# Fitting a helical minibinder to the aromatic surface of a DUF1905 protein

A binder at this site must cover a group of aromatic side chains while also accommodating glycine-rich loops and charged residues around them. Burying the rings is generally favorable, but any polar group buried with them needs a partner to replace the water it loses. The target is a bacterial DUF1905 domain-containing protein, and the binder is a 75-residue helical minibinder.

Target sequence: MTAFEFEAPVWKWSGGGATSWHFITLPFDVTDEIDELCSESKRGFGSVRVKATIGSTSFTTSVFPSNEQKSFILPVKATVRKAEGLADGTKCGVHLAILDLS

Starting binder sequence: QLLEYILSEEFKKVAIDFYKKFAKNYEGSNKRESVRDVIIIIIEEISDKLGEEVEKIIEENPKEFEKLADEIINQ

Here is the predicted structure of the unmutated complex.
């Protein structure tokens, strides 16, 4: 299982709906490694399935490219944010395991 | 019901915004496959346990999915 560990802040995106999204931008070196490892296995619009762990909470989602961030971004849903005390600007440690390898 | 939700106007507005922001201009992708993944990501935002269920619902309802996807793509 290929996995990465890094620290990064959570940031909020309000996309015109009632619900705000929250993301973590992957460090560029992590994104570069994922791009190299998953060059032939990316889905739809470049997304890669992952299992993320923040604190004691694990969840499955996808990372996908953001033109503005110039990197993969990781969605961090409300249940995870509530469990781990994450808000806009909160810096947290992330363990990220890549699921779309083979 | 999850199928009724993903076909709703509420869901469609969220999906259109997400698709336009992150998926619309990704070069080299099948646009309907991109929408499929947009739907899965949005549903996983609610609950990661629903990701497999929504994949199954899309597979079981291809005509409804194609109509929804085309509506999202053509915004």
């Amino acid at each position: 299982m290929t996995a990465f560990e890094f620290e990064a802040p959570v940031w909020k995106w309000s996309g015109g709906g009632a619900t705000s999204w929250h993301f973590i931008t992957l460090p560029f070196d992590v994104t570069d490694e994922i791009d190299e490892l998953c060059s032939e296995s990316k889905r739809g619009f470049g997304s890669v399935r992952v299992k993320a762990t923040i604190g004691s909470t694990s969840f499955t989602t996808s990372v996908f490219p953001s033109n503005e961030q110039k990197s993969f971004i990781l969605p961090v849903k409300a249940t995870v944010r509530k469990a781990e005390g994450l808000a806009d600007g909160t810096k947290c440690g992330v363990h990220l395991a890549i699921l779309d390898l083979s | 019901q999850l199928l009724e939700y993903i076909l709703s106007e509420e869901f469609k507005k969220v999906a259109i915004d997400f698709y336009k922001k992150f998926a619309k201009n990704y070069e080299g992708s099948n646009k309907r496959e991109s929408v499929r993944d947009v739907i899965i990501i949005i549903i996983e935002e609610i609950s990661d346990k629903l990701g497999e269920e929504v994949e199954k619902i899309i597979e079981e309802n291809p005509k409804e999915f194609e109509k929804l996807a085309d509506e999202i793509i053509n915004q």

All structures and effects on binding are computed estimates, presumably reasonable but not measured. Each candidate is made from, and compared with, the working design, meaning the best design so far. Edits are always to the binder.

## 1. D17->T + K21->W

In helix 2, binder D17 grazes target W13 and the G15 to G17 loop, while binder K21 lies against target W13 and forms a salt bridge with E68. The pair of edits is predicted to impair binding.

The threonine only brushes target G15. The tryptophan reaches target W11, W13, F23 and I73, but the salt bridge disappears and binder F18 leaves target F45 and F64. These losses may outweigh the new packing, though neither edit is tested alone.

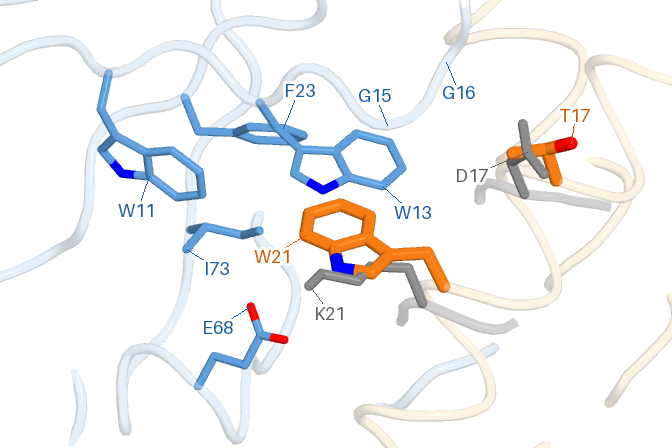
K21->W + D17->T near target W11, W13, G15, F23 and E68, with old side chains gray, new ones orange and target residues blue. Here and below, any dashes link polar atoms that lie close in one sampled model; only those that persist from model to model count as bonds in the text.

## 2. F18->A

Binder F18, also in helix 2, sits among target W21, F45 and F64. With alanine here, predicted affinity is much lower.

The methyl group reaches only target W21, and binder D48 loses its contacts with target T60. Removing the ring probably leaves a gap in the middle of the aromatic cluster.

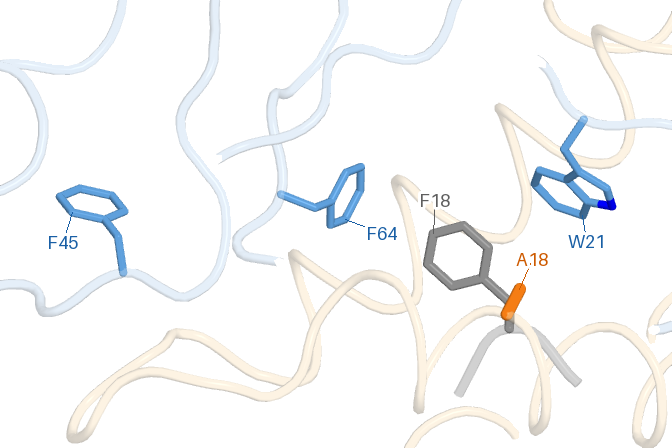
F18->A beside target W21, F45 and F64.

## 3. G51->Y

Binder G51, in helix 4, has no lasting contact with the target. The modelled interface improves with tyrosine, and this candidate becomes the working design.

The tyrosine hydrogen-bonds to target R43 and rests against R49. The backbones of binder E44 and S47 gain hydrogen bonds to target K77, while binder D48 releases target T60 and binder E55 loses its salt bridge to target R43. Tyrosine plausibly suits these arginines because it offers both a flat face and a hydroxyl.

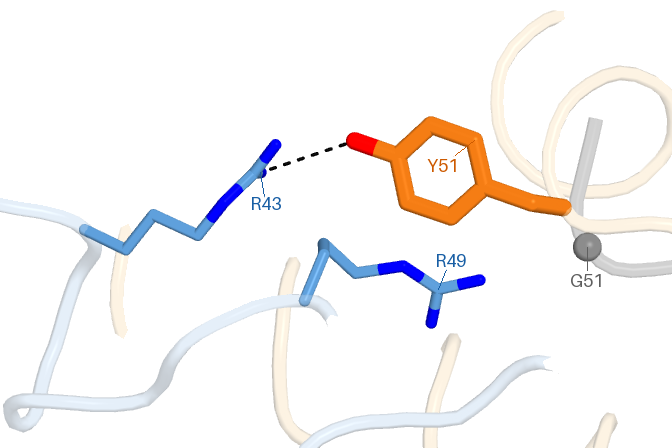
G51->Y with target R43 and R49.

## 4. F18->R + F22->R

Binder F18 contacts target W21, F45 and F64, and binder F22, one turn along, contacts target W13, F23, F45, F64 and I73. Predicted binding is sharply reduced.

The candidate cannot be placed reliably on the target, so its contacts are unknown. Burying two charges among aromatic rings is probably too costly, although each edit's share cannot be separated.

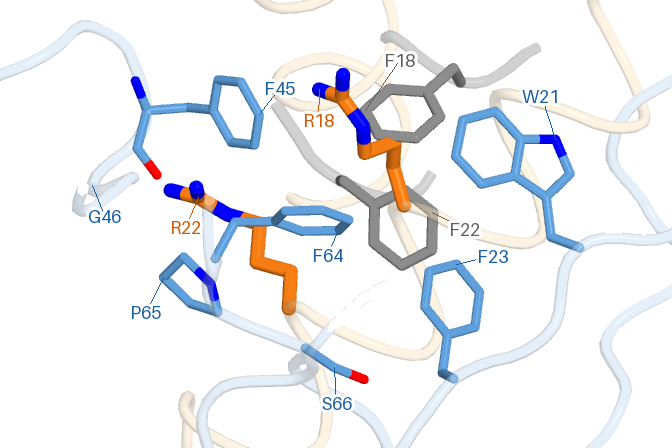
F18->R + F22->R, laid onto the working design's pose, among target W21, F23, F45 and F64.

## 5. S29->N

Binder S29, in the loop between helices 2 and 3, lightly touches target G44 and F45. Predicted binding is essentially unchanged, and serine stays.

Asparagine still skims target G44, binder N30 gains a backbone hydrogen bond with that glycine, and binder D37 meets target R43. This peripheral position seems to accept either small polar residue.

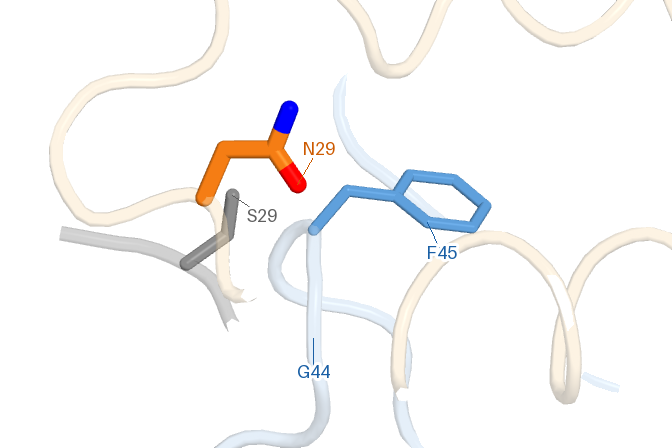
S29->N next to target G44 and F45.

## 6. D37->I

From helix 3, binder D37 hydrogen-bonds to target S47 and the G44 backbone, and leans on F45. Isoleucine leaves predicted affinity about the same and is not carried forward.

The new side chain lies against target R43 and F45. Nonpolar contact may roughly repay the lost hydrogen bonds.

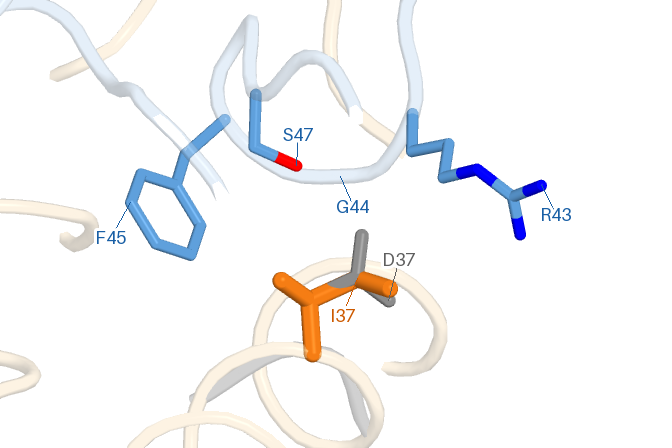
D37->I with target R43, G44, F45 and S47.

## 7. F18->L + N30->Q

Binder F18 spans target W21, F45 and F64, whereas binder loop residue N30 only grazes target G44. The modelled interface deteriorates badly.

Leucine contacts target W13 in place of the ring's partners. Glutamine reaches target F45, but binder A23 loses its packing there and binder S34 its hydrogen bond. Given candidate 2, the missing ring is the likelier cause, though the loop edit may contribute.

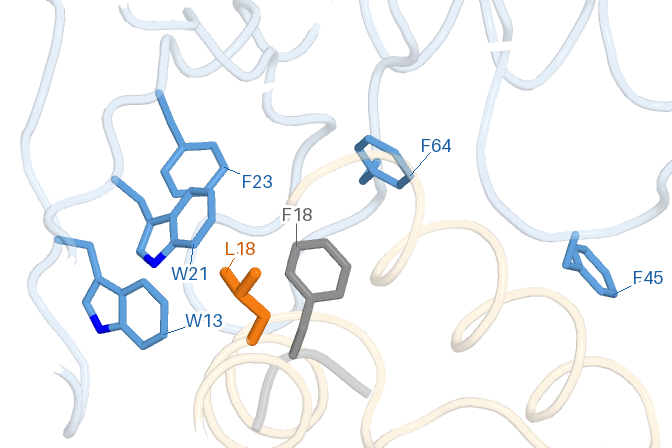
F18->L among target W13, W21, F23, F45 and F64.

## 8. F22->I

The ring of binder F22 touches target W13, F23, F45, F64 and I73. Predicted affinity is lower with isoleucine.

Only target W13 and F64 remain in contact, and the salt bridge from binder K21 to target E68 is lost. Although hydrophobic, a shorter, branched side chain apparently cannot cover the same breadth of surface.

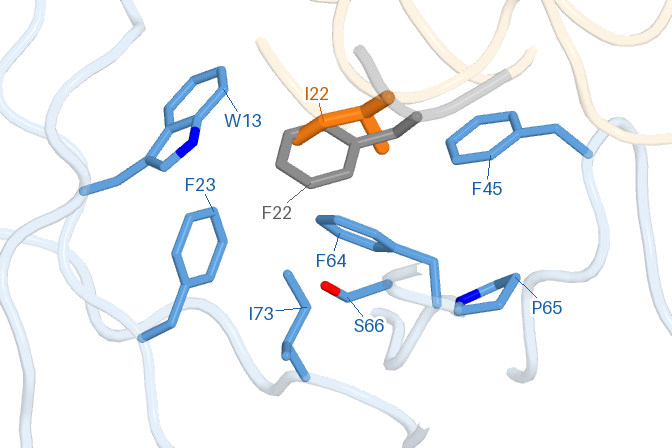
F22->I with target W13, F23, F45, F64 and I73.

## 9. R36->D

Binder R36, in helix 3, holds its positive charge close to that of target R43. Reversing the charge is predicted to impair binding severely.

No dependable binding arrangement emerges, and the earlier contacts do not explain why, since simple electrostatics would favor the edit. One possibility is that aspartate, a poor helix former here flanked by binder E33 and D37, destabilizes helix 3.

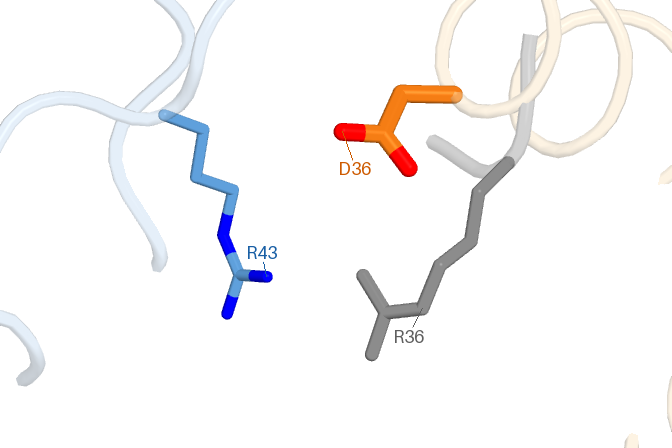
R36->D near target R43.

## 10. A23->G + Y51->G

Binder A23, in helix 2, rests on target F45, and binder Y51 engages target R43 and R49. With glycine at both positions, predicted binding is reduced.

Binder G23 scarcely reaches target F45, binder G51 has no stable partner, and binder F18 and I41 lose target F45 and W21, respectively. Undoing the gain of candidate 3 could account for the result, so the cost of removing the alanine methyl remains uncertain.

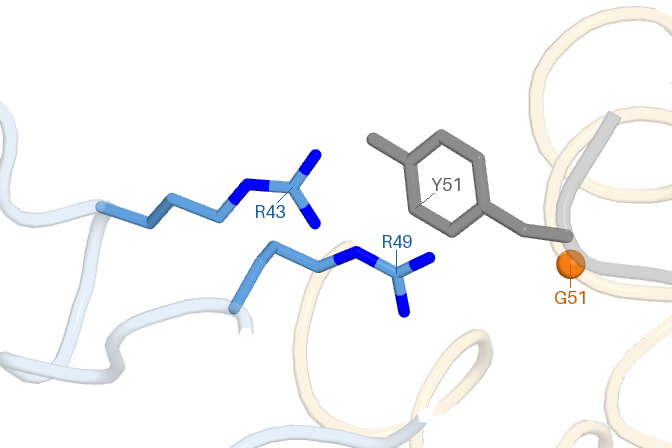
Y51->G with target R43 and R49.

## 11. I42->K

Binder I42, in helix 3, lies against target W21. Lysine makes predicted affinity far lower.

The lysine still touches target W21, but binder S34 loses packing with target G44 and a hydrogen bond to the F45 backbone. The likely cost is a charge partly stripped of water at a nonpolar position.

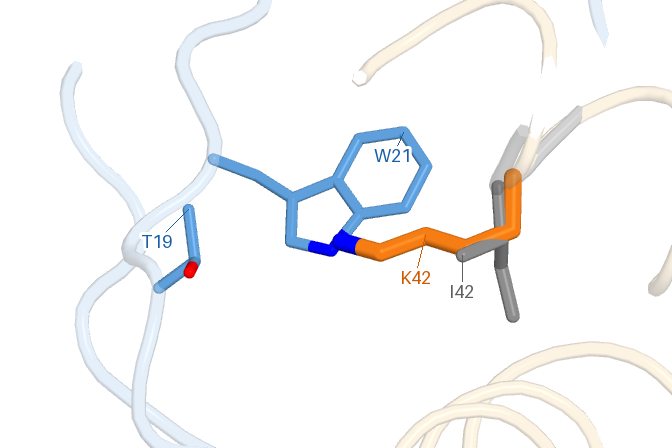
I42->K beside target T19 and W21.

## 12. K21->Y

Binder K21 combines packing against target W13 with a salt bridge to E68. The modelled interface deteriorates markedly.

Tyrosine retains target W13 and hydrogen-bonds to S66 and E68. As in candidate 1, however, binder F18 leaves target F45 and F64, and binder F22 leaves target W13. A ring here appears to disturb the neighboring phenylalanines as well as forfeiting the charge pair.

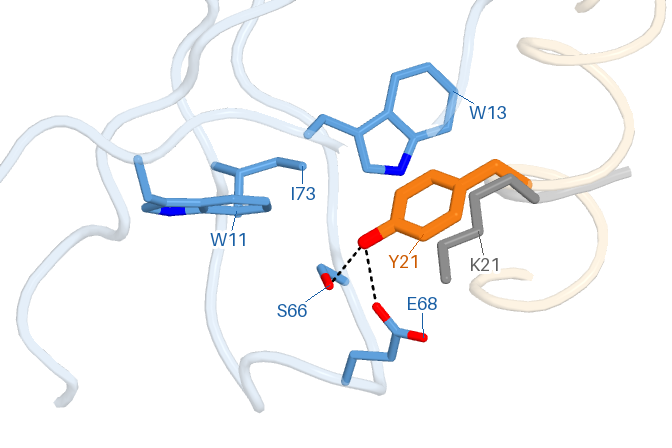
K21->Y with target W13, S66 and E68.

## 13. E45->H

Binder E45, late in helix 3, sits against target W21 and K77. Predicted binding is about unchanged with histidine, so the working design keeps glutamate.

Histidine preserves both contacts and hydrogen-bonds to the backbone of target S20, while binder S34 loses its bond to the backbone of target F45. Packing may matter more than negative charge at this position.

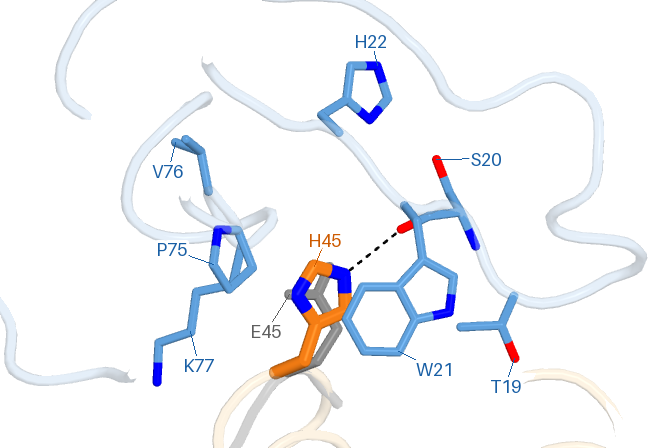
E45->H near target S20, W21 and K77.

## 14. A23->Y

The methyl group of binder A23 contacts target F45. Enlarging it to tyrosine is predicted to impair binding.

The ring makes only glancing contact with target F45 and F64, and binder F18 and S34 lose interactions with target F45. New contacts elsewhere, including a salt bridge from binder E45 to target R81, do not compensate. The space is probably too tight for tyrosine.

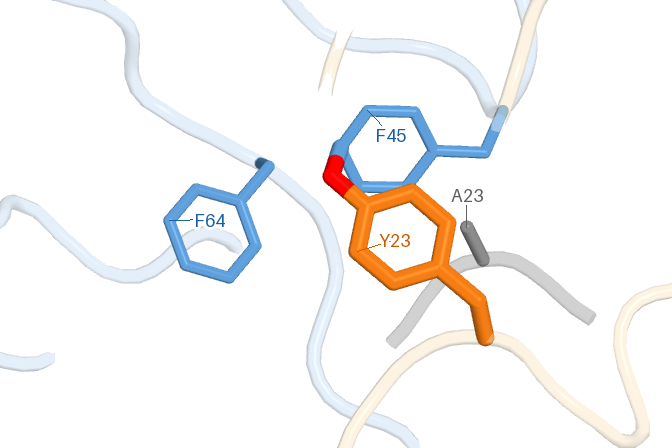
A23->Y beside target F45 and F64.

## 15. V14->E + S34->V

Binder V14, in helix 2, has no consistent target partner. Binder S34, in helix 3, touches target G44 and F45 and hydrogen-bonds to their backbones. Predicted binding is improved, and both edits enter the working design.

Glutamate lies against target G17 and T19, hydrogen-bonding to the A18 and T19 backbones and the T19 side chain. Valine keeps contact with target F45 without the serine's hydrogen bonds. Target G44 gains packing from binder Y26 and D37, and its backbone now bonds to binder S29 instead of D37. Anchoring another target loop and giving target F45 a nonpolar neighbor could both help, but this candidate does not separate them.

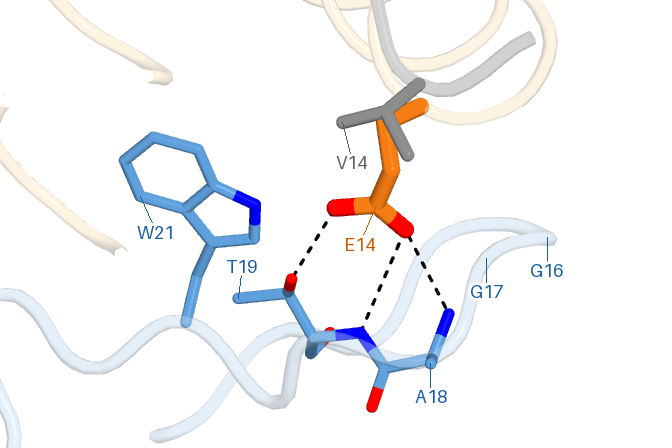
V14->E along target G16, G17, A18 and T19.

## 16. K21->L + Y51->D

Binder K21 engages target W13 and E68, while binder Y51 engages target R43 and R49. Together the edits give a much lower predicted affinity.

Leucine contacts target W13 and F23, and aspartate forms a salt bridge with target R49. Yet the binder shifts, with its F18 and A23 leaving target F45 and its F22 leaving target W13. Either original residue, or both, may help hold the aromatic core in register.

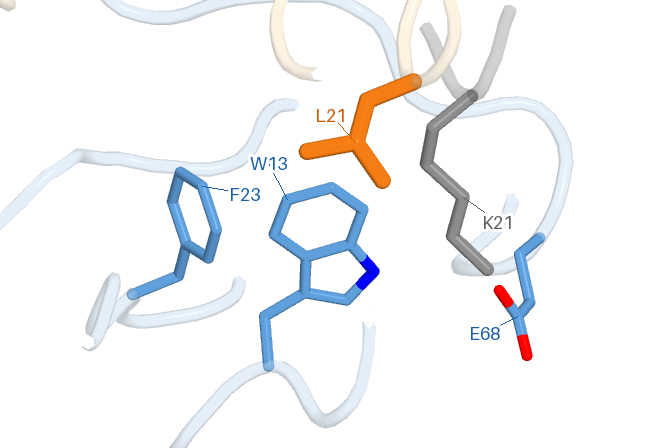
K21->L with target W13, F23 and E68.

## 17. V38->Y

Binder V38, in the middle of helix 3, abuts target F45. Tyrosine is predicted to impair binding strongly.

It still touches target F45, but binder F18 no longer does, and binder E14 and S29 lose hydrogen bonds to the backbones of target T19 and G44, respectively. The larger side chain probably acts as a wedge between the surfaces.

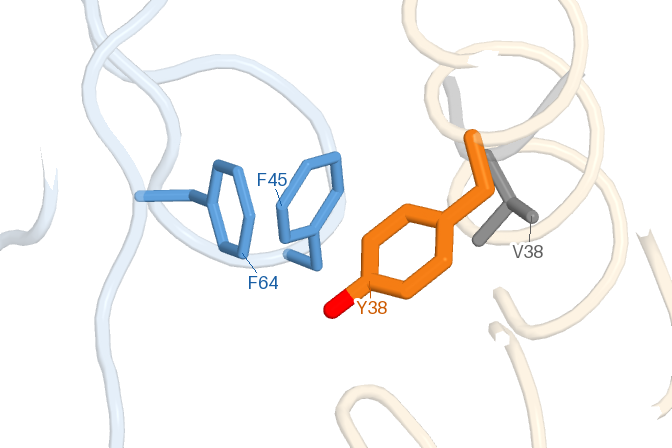
V38->Y next to target F45 and F64.

## 18. E14->Q

Binder E14 lies along target G17 and T19 and hydrogen-bonds to A18 and T19. Predicted binding is reduced with glutamine, despite its similar size.

The amide retains hydrogen bonding to the side chain of target T19 but loses the backbone bonds and packing. A carboxylate, charged and able to accept hydrogen bonds at both oxygens, is likely the better match for this loop's backbone NH groups.

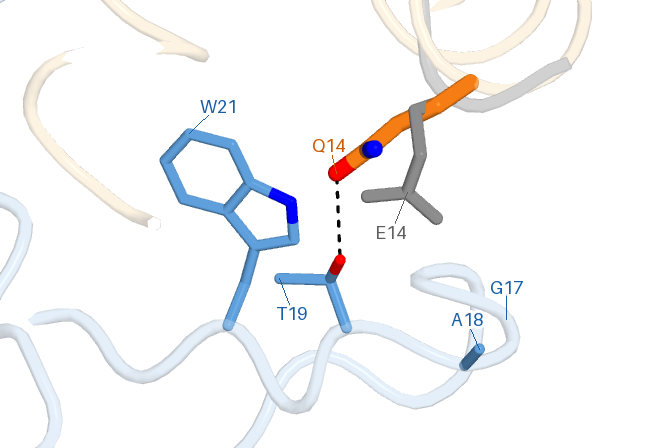
E14->Q with target G17, A18 and T19.

## 19. V34->G

Binder V34 presses against target F45. The modelled interface deteriorates when its side chain is removed.

Glycine only skims target G44 and F45. Binder Y26 loses target G44 and binder R36 approaches the like charge of target R43, although binder D37 regains its bond to the target G44 backbone. Lost nonpolar cover and a more flexible helix are both plausible causes.

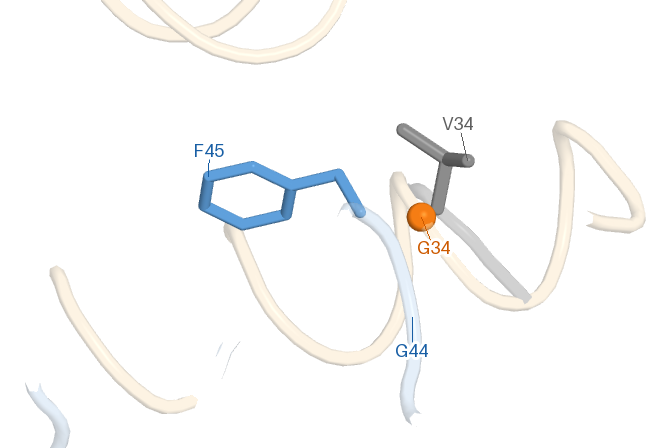
V34->G beside target G44 and F45.

## The resulting design

The best design is candidate 15, which carries V14->E + S34->V + G51->Y. Its predicted affinity is far higher than that of the starting binder, and its interface is modelled with confidence.

Final binder sequence: QLLEYILSEEFKKEAIDFYKKFAKNYEGSNKREVVRDVIIIIIEEISDKLYEEVEKIIEENPKEFEKLADEIINQ

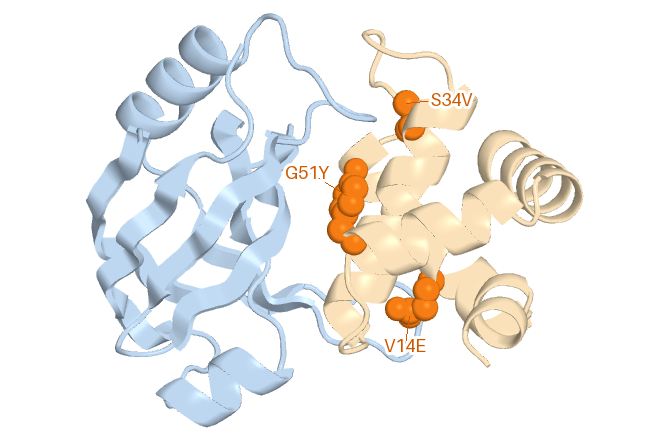
The whole final complex, with the target pale blue, the binder pale orange and the side chains from V14->E + S34->V + G51->Y as orange spheres.

## What this target wants from a binder

The predictions favor a closely fitted aromatic core, with binder F18 against target W21, F45 and F64, and binder F22 against target W13, F23, F64 and I73. Around it they favor compact nonpolar side chains: binder A23, V34 and V38 at target F45, and binder I42 at target W21. Binder Y26 and I41 also line this surface but are never edited.

At the rim, the favored residues are glutamate at binder position 14 for the backbone of target A18 and T19, lysine at binder position 21 for target W13 and E68, and tyrosine at binder position 51 for target R43 and R49. Binder positions 29, 37 and 45 each tolerate the one alternative tried.

On the binder, the predictions disfavor shrinking the core phenylalanines, putting charge into the nonpolar patch, placing tyrosine at 23 or 38, and introducing glycine at 34 or aspartate at 36. Every candidate that replaces K21 also has lower predicted affinity. Throughout, new contacts fail to improve predicted binding when they come with the separation of binder F18 from target F45.